Learning to bind gp17

The target is tail completion protein gp17 from Priestia.

Target sequence: MNIYDLLDELLDQTNVEHDAIRLYVPDGEESPETYITYARYDENGVLQVDDVEKRTAIYVQVDVWSKKSPFKLAEQVKSILKENGFNRRSVGDTYEHDTRLFRVYQRFYYAYNN

Starting minibinder sequence: MSPEEREARRRALAEKLELLREFAAAMVERYPSPQLRRFLAIVEAVEDPEDVSRFVFAFLRLLEREGLPNPEIAEALER

Predicted starting complex, target first:
Amino acid sequence: MNIYDLLDELLDQTNVEHDAIRLYVPDGEESPETYITYARYDENGVLQVDDVEKRTAIYVQVDVWSKKSPFKLAEQVKSILKENGFNRRSVGDTYEHDTRLFRVYQRFYYAYNN
Amino acid sequence: MSPEEREARRRALAEKLELLREFAAAMVERYPSPQLRRFLAIVEAVEDPEDVSRFVFAFLRLLEREGLPNPEIAEALER
Repeated sequence: MNIYDLLDELLDQTNVEHDAIRLYVPDGEESPETYITYARYDENGVLQVDDVEKRTAIYVQVDVWSKKSPFKLAEQVKSILKENGFNRRSVGDTYEHDTRLFRVYQRFYYAYNN
Repeated sequence: MSPEEREARRRALAEKLELLREFAAAMVERYPSPQLRRFLAIVEAVEDPEDVSRFVFAFLRLLEREGLPNPEIAEALER
């Protein structure tokens, strides 16, 4: 399972620029108004049968970055991922003063059979 | 996963990270762009080889967006 291919495909539904890393400079001159980033931050086995791992759990963080307001898009991201087997584990928001970007960060859990 | 298998996996990921850095540096030298230079700076600062799949994915997407798709690089990095 390539979790980045899955996230990329699902997030196409937002029609917003998205990528696994943030390439845009912090001062914002060359950055889009709004964009999405995503990354896996953990992965482990969640079911063992006869010492063979039968299911894998992947933990991902999906961030919405915006010069103005990320909240509507963050709800859209949540809905898309929830409908496709992701479960939201936590959510938070912050403002990066140095870059003048609002951020909603959401952490999800996704399990699949090996 | 045995300790031996875990160590072998970590070494393989570290080797792939170094290969990624080499390809990124080569692409910046031949086709300098702000995005490629930014990507190179990011991957040179990576400390955890477990992140390599993320950066491979991002690199190949960046090459597509720059009009520089490279099947040989993709094959080498996705092996």

Nothing here is measured in a laboratory: all structures and binding effects are computational predictions.

Q: The first mutant is R54W/R65E. In the starting binder, our baseline, R54 rests against target Y4 and A39 and hydrogen-bonds to the backbone of target A20, while R65 forms a salt bridge with target D19. Is predicted binding better after R54W/R65E, or not?

A: Not. It's far worse, and the binder cannot be placed reliably. Tryptophan may be too bulky, and glutamate may repel target D19.

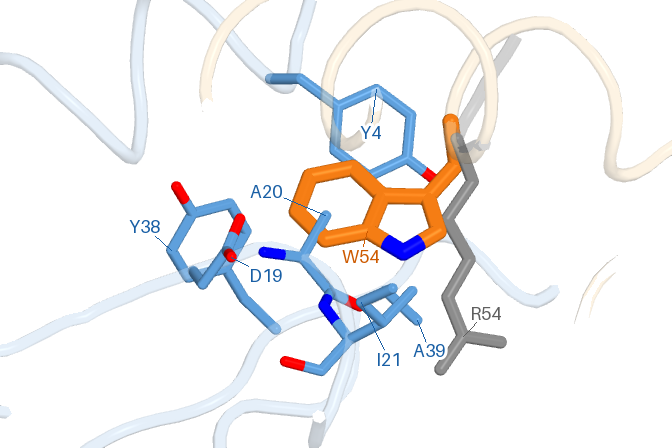
R54W, overlaid on the baseline pose, with the old side chain gray, the new one orange, and target residues including Y4, A20 and A39 blue. The close-ups each come from a single predicted structure, whose polar contacts are dashed; the description keeps to bonds found in a majority of the models.

Q: On binder helix 2, F39 lies against target I21 and L23, and I42 just grazes target I21, R22 and L23. Is the F39L/I42D mutant a stronger binder in the model?

A: No, a much weaker one, with an uncertain position. Shrinking the ring and putting a charge beside this greasy patch could each be costly.

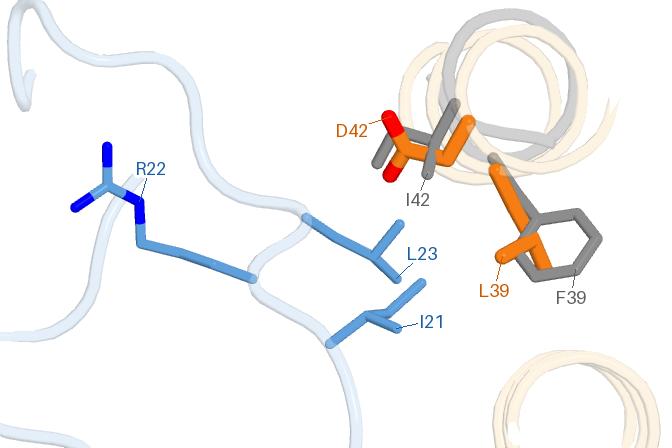
F39L/I42D, overlaid on the baseline pose, with target I21, R22 and L23.

Q: R54M/R65N puts uncharged side chains in place of the binder arginines that reach target Y4, A20, A39 and D19. Is this mutant predicted to bind more strongly?

A: No, it appears to bind far more weakly, and no dependable arrangement emerges. Methionine cannot donate arginine's hydrogen bond, and asparagine cannot form a salt bridge. Either loss might matter.

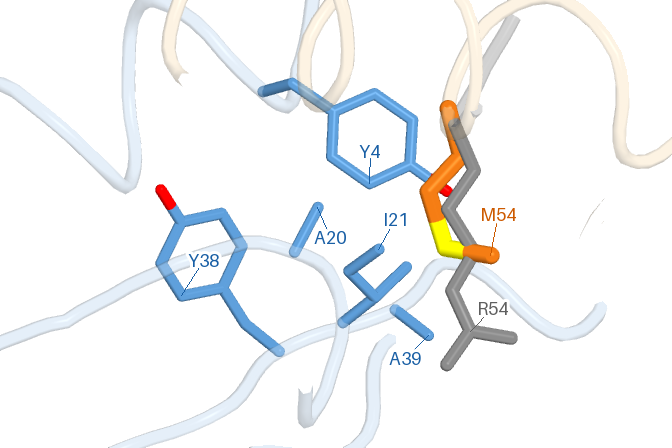
R54M, overlaid on the baseline pose, with target Y4, A20 and A39.

Q: Binder F57 nestles among target Y4, D5, D8, A20 and Y38, and binder R65 pairs with target D19. Could you tell me whether F57K/R65Y improves the predicted affinity?

A: No, predicted affinity drops sharply, and the docking is unclear. Despite the acids nearby, lysine probably substitutes poorly for a broad ring, and tyrosine gives up the charge at 65.

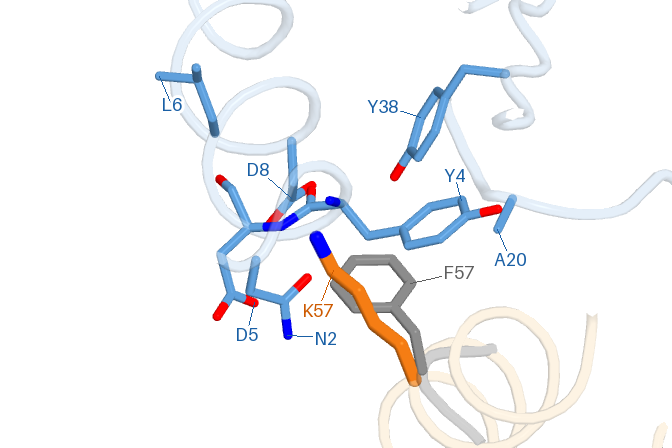
F57K, overlaid on the baseline pose, with target Y4, D5, D8, A20 and Y38.

Q: Binder F55 touches target I21. Binder R61 forms salt bridges with target D8 and D19 and hydrogen-bonds to the backbone of target H18. Is it true that F55Y/R61K would leave predicted binding unaffected?

A: No, it would rise, and this mutant becomes the baseline. Y55 still touches target I21. K61 loses the bridge to target D19, keeps its links to target D8 and the H18 backbone, and adds a hydrogen bond to H18. Lysine's compact tip may fit better here, though the replacements cannot be credited separately.

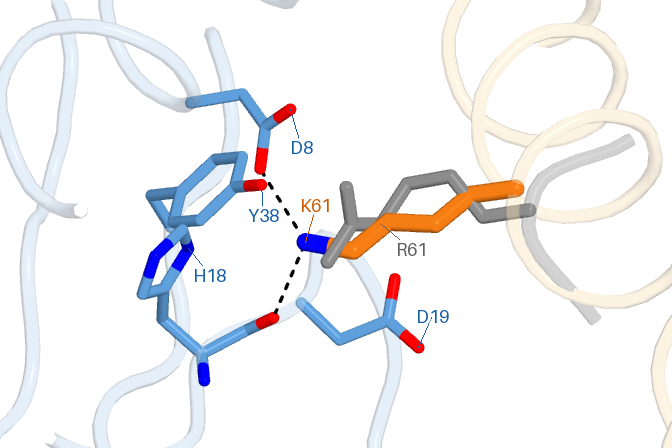
R61K with target D8, H18, D19 and Y38.

Q: Binder D51 only brushes target R40, while binder K61 engages target D8 and H18. Is modelled binding better after D51E/K61I, or not?

A: Not. It's much worse, with no trustworthy placement. D51E keeps its charge, so the likelier cause is isoleucine, which offers neither a salt bridge nor a side-chain hydrogen bond.

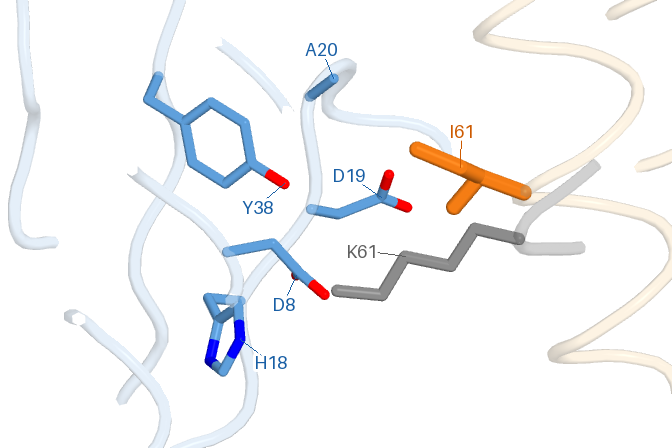
K61I with target D8, H18, D19 and Y38.

Q: Binder R38 leans on target L23, and binder S53 hardly reaches target Y4. Is R38F/S53K a stronger binder in the prediction?

A: No, it's far weaker. The binder shifts, and neither new residue holds a lasting contact. Binder Q35 and L62 lose target L23, and binder F39 loses target I21. The disruption spreads across the hydrophobic patch, but the contacts don't reveal which replacement starts it.

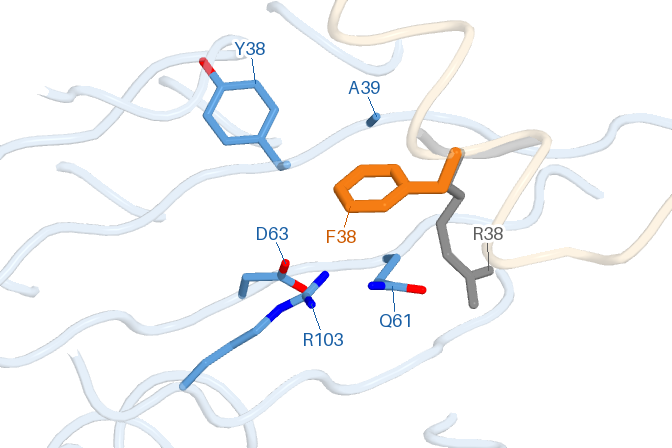
R38F, with the old binder overlaid on the new pose, and target Y38, A39, Q61, D63 and R103.

Q: Y55R/K61W replaces the binder's ring against target I21 and its lysine beside target D8 and H18. Is this mutant predicted to bind more strongly?

A: No, it appears to bind much more weakly, and its location is in doubt. A charge against isoleucine and a large ring among polar groups both look mismatched.

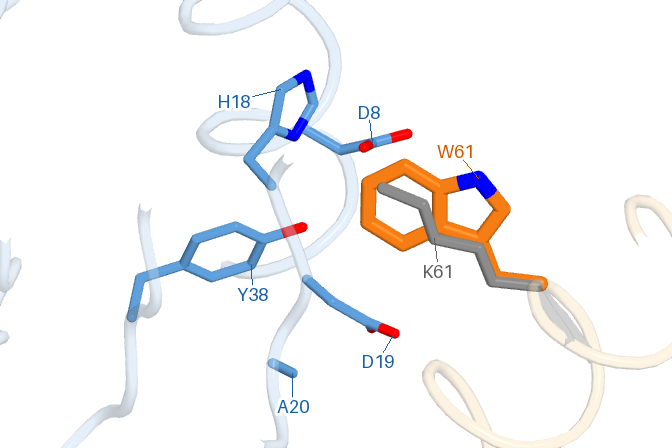
K61W, overlaid on the baseline pose, with target D8, H18 and D19.

Q: Binder Q35 sits against target L23, and binder K61 bonds with target D8 and H18. Would you tell me whether shortening both, in Q35N/K61A, improves the computed affinity?

A: No, computed affinity falls steeply, without a convincing bound structure. Alanine is too small to crowd anything, which suggests that losing lysine's polar bonds is a problem, though asparagine may contribute.

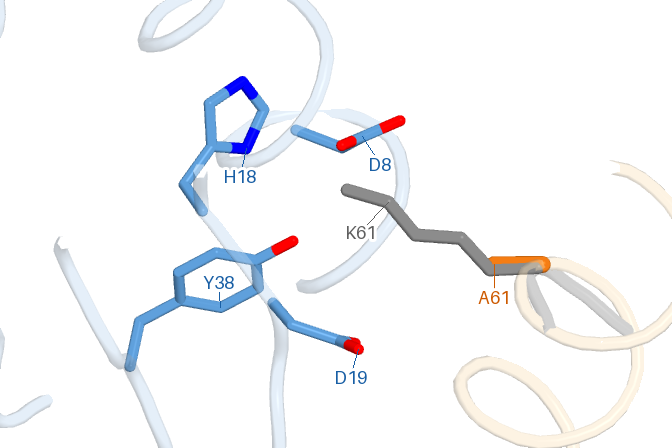
K61A, overlaid on the baseline pose, with target D8, H18 and D19.

Q: Binder F57 now contacts target Y4, D8, A20 and Y38, while binder R65 bridges to target D19. Is it true that F57Y/R65D would leave modelled binding unaffected?

A: No, it would drop a long way. Y57 stays against target Y4 and A20 and hydrogen-bonds to the Y4 backbone, but leaves target D8 and Y38. D65 finds no stable partner, and binder L62 slips off target L23. The new bond apparently cannot repay these losses, and an acid near target D19 is probably unwelcome.

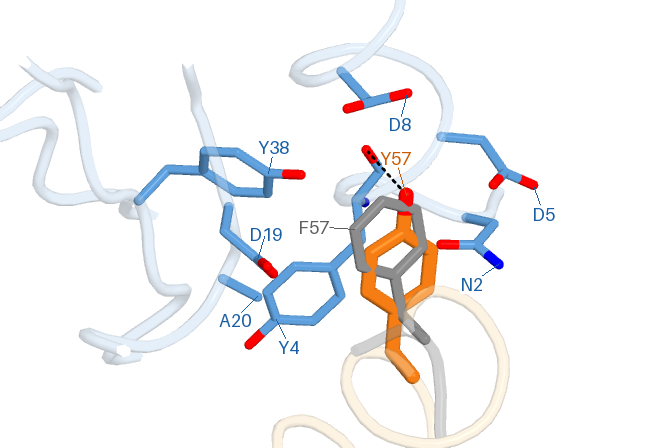
F57Y with target Y4, D8, A20 and Y38.

Q: Binder R54 meets target Y4, A20 and A39, and binder Y55 meets target I21. Is predicted binding better after R54Y/Y55F, or not?

A: Not. It's far worse, and the fit is unresolved. Phenylalanine at 55 touches target I21 in the starting design, so suspicion falls mainly on the rigid ring replacing R54.

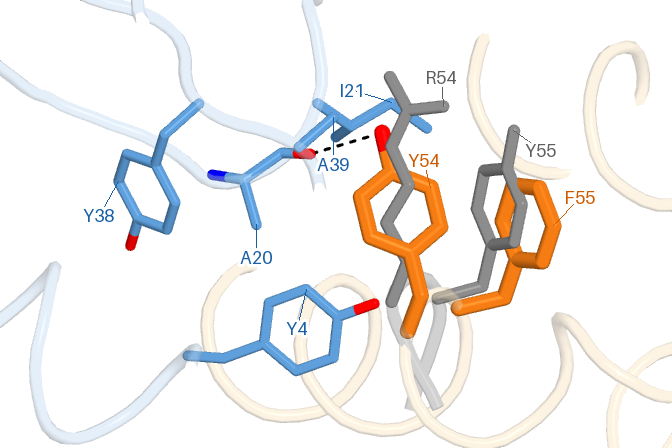
R54Y/Y55F with target Y4, A20, I21 and A39.

Q: Q35E/Y55R brings charges to binder positions that touch target L23 and I21, respectively. Is this mutant expected to be a stronger binder?

A: No, a much weaker one. The binder settles in a different orientation, where neither new residue keeps hold of the target. Covering hydrophobic side chains with charged ones plausibly costs too much.

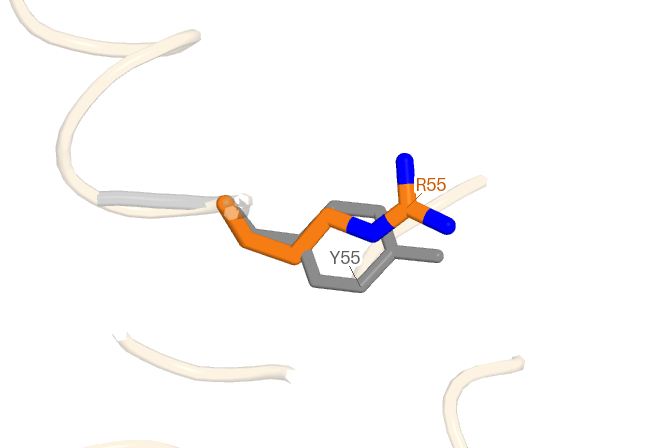
Y55R, with the old binder overlaid on the new pose and no target residue near enough to draw.

Q: Q35Y/R54V alters the binder's glutamine on target L23 and its arginine beside target Y4, A20 and A39. Is this mutant predicted to bind more strongly?

A: No, it appears to bind far more weakly. Y35 moves to target Y24 and hydrogen-bonds to the backbone of target E30, and binder K61 adds close contact with target D8. V54 keeps only target Y4. Valine's short reach and missing hydrogen bond may outweigh the gains.

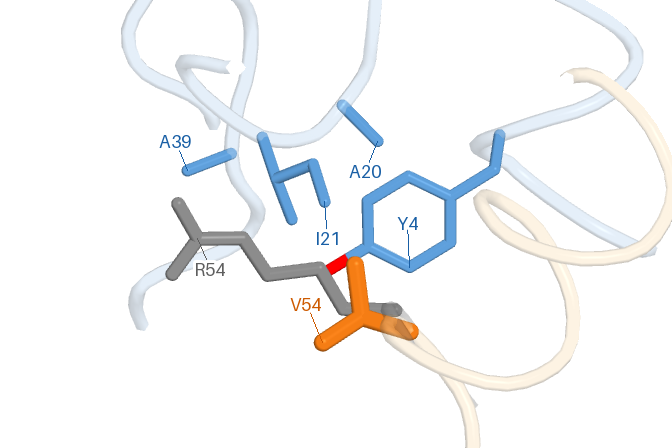
R54V with target Y4, A20, I21 and A39.

Q: Binder S53 skims target Y4, and E78, on binder helix 4, has no persistent target contact. Could you tell me whether S53E/E78R improves the predicted affinity?

A: Yes, predicted affinity improves, and this mutant is the new baseline. E53 hydrogen-bonds to target N2 and lies against target Y4, while R78 forms a salt bridge with target D5. Both seem to extend the interface from underused positions, but their shares of the gain are unknown.

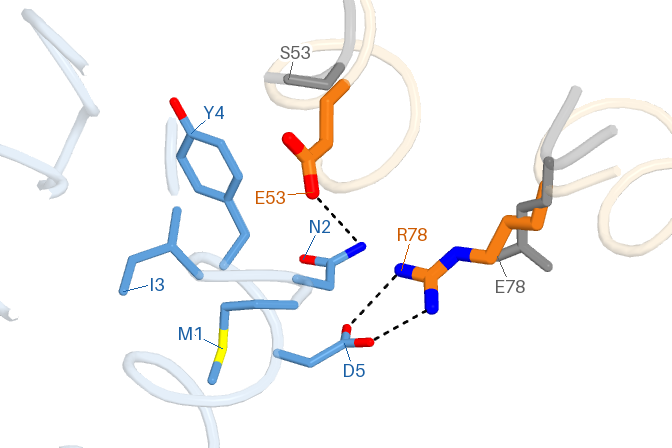
S53E/E78R with target N2, Y4 and D5.

Q: Binder E53 engages target N2 and Y4, and binder R54 engages target Y4, A20 and A39. Is it true that E53A/R54Q would leave computed binding unaffected?

A: No, it would drop greatly. A53 loses target N2 and scarcely meets target Y4. Q54 keeps target Y4 and the A20 backbone bond but loses target A39. Binder Q35, R38 and L62 all leave target L23, with Q35 and R38 moving to target Y24. Preserving the bond at 54 is apparently not enough to rescue this pair.

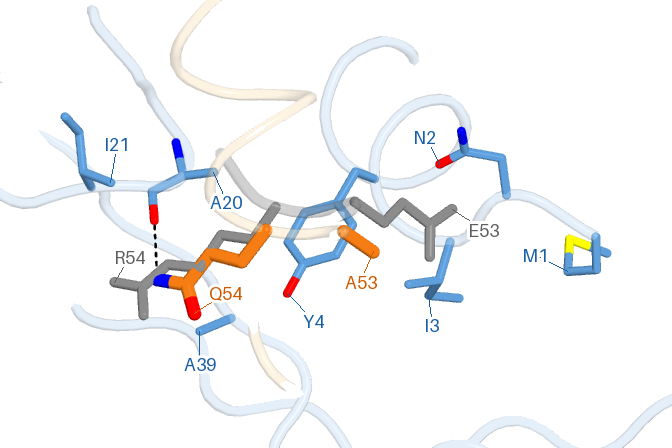
E53A/R54Q with target N2, Y4, A20 and A39.

Q: Binder F39 now rests on target I21, and binder K61 bonds with target D8 and H18 while touching target D19. Is modelled binding better after F39L/K61D, or not?

A: Not. It's much worse, and no reliable complex forms. Aspartate probably repels target D8 and D19, and leucine may cover target I21 less well.

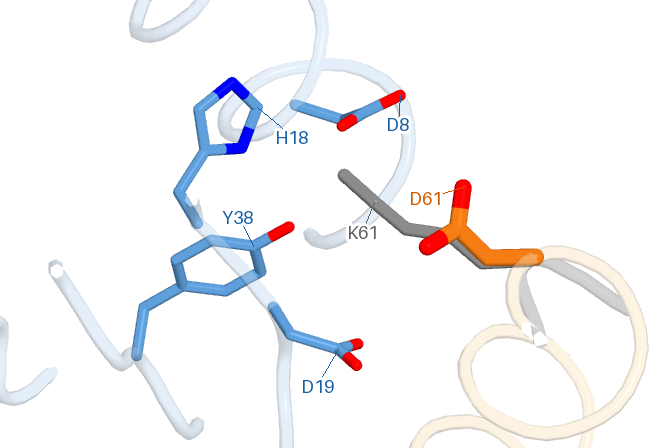
K61D, overlaid on the baseline pose, with target D8, H18 and D19.

Q: Binder K61 sits among target D8, H18 and D19, and its neighbor L62 touches target L23. Is K61L/L62M a stronger binder in the model?

A: No, it's far weaker, with a doubtful placement. Methionine preserves the hydrophobic character at 62, so the lost charge at 61 is the more plausible explanation.

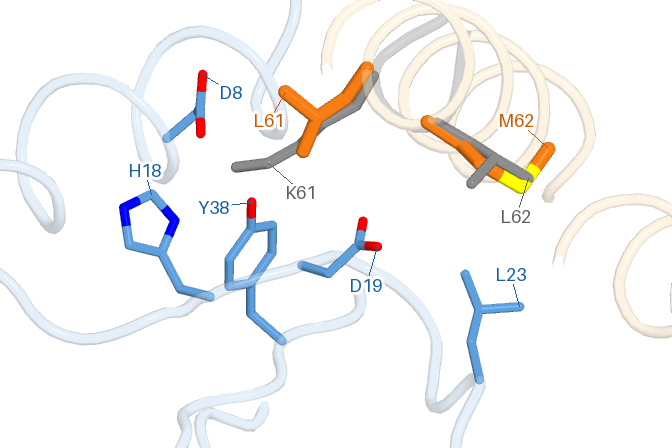
K61L/L62M, overlaid on the baseline pose, with target D8, H18, D19 and L23.

Q: Binder R38 now spans target L23 and V25, and binder E53 contacts target N2 and Y4. Is R38V/E53F predicted to bind more strongly?

A: No, it appears to bind much more weakly. V38 keeps target L23 but loses V25, and F53 gives up the bond to target N2 and only grazes Y4. Reach and hydrogen bonding seem more useful here than added greasiness.

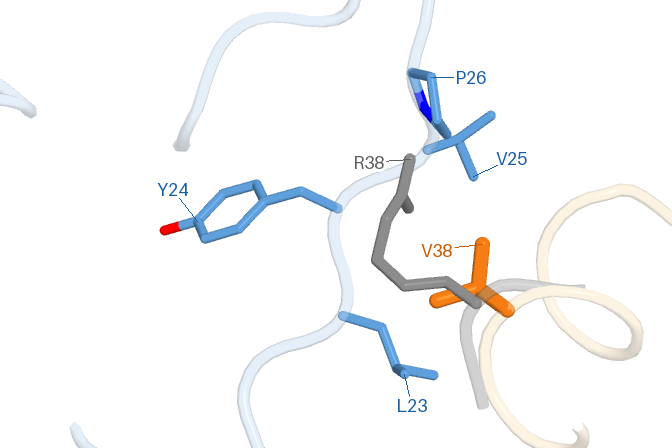
R38V with target L23, Y24 and V25.

The best design carries S53E/F55Y/R61K/E78R. It is predicted to bind far better than the start, and its interface is modelled with confidence.

Final sequence: MSPEEREARRRALAEKLELLREFAAAMVERYPSPQLRRFLAIVEAVEDPEDVERYVFAFLKLLEREGLPNPEIAEALRR

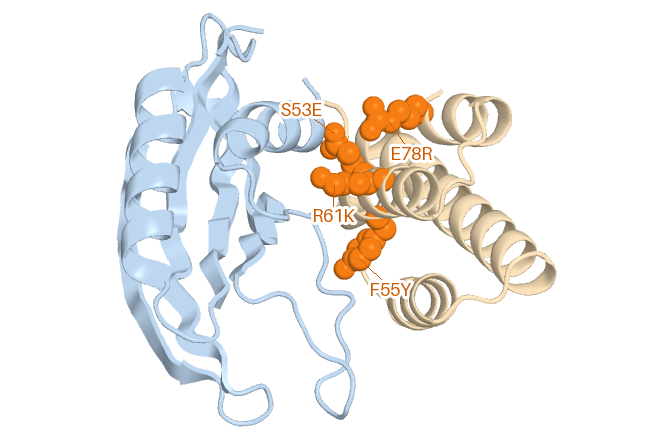
The final complex, with the target pale blue, the binder pale orange, and side chains that differ from the start as orange spheres.

So what does gp17 want? With replacements tested only in pairs, preferences at single positions remain inferences. The predictions favor an interface carried mainly by binder helix 3, with arginine at 54 reaching target Y4, A20 and A39, and phenylalanine at 57 among target Y4, D8, A20 and Y38. They favor positive charges facing the target's acids: binder K61 at D8 and neighboring H18, binder R65 at D19, and binder R78 at D5.

Target I21 is covered by binder F39, Y55 and A58, and target L23 by binder L62 and the long side chains of Q35 and R38. At the edges, binder E53 hydrogen-bonds to target N2, and the backbone of binder E50 to target R40.

The predictions argue against acidic or uncharged residues at binder positions 61 and 65, against replacing R54 or F57, and against new charges beside target I21 and L23. They favor conserving this core and adding complementary polar contacts around its rim.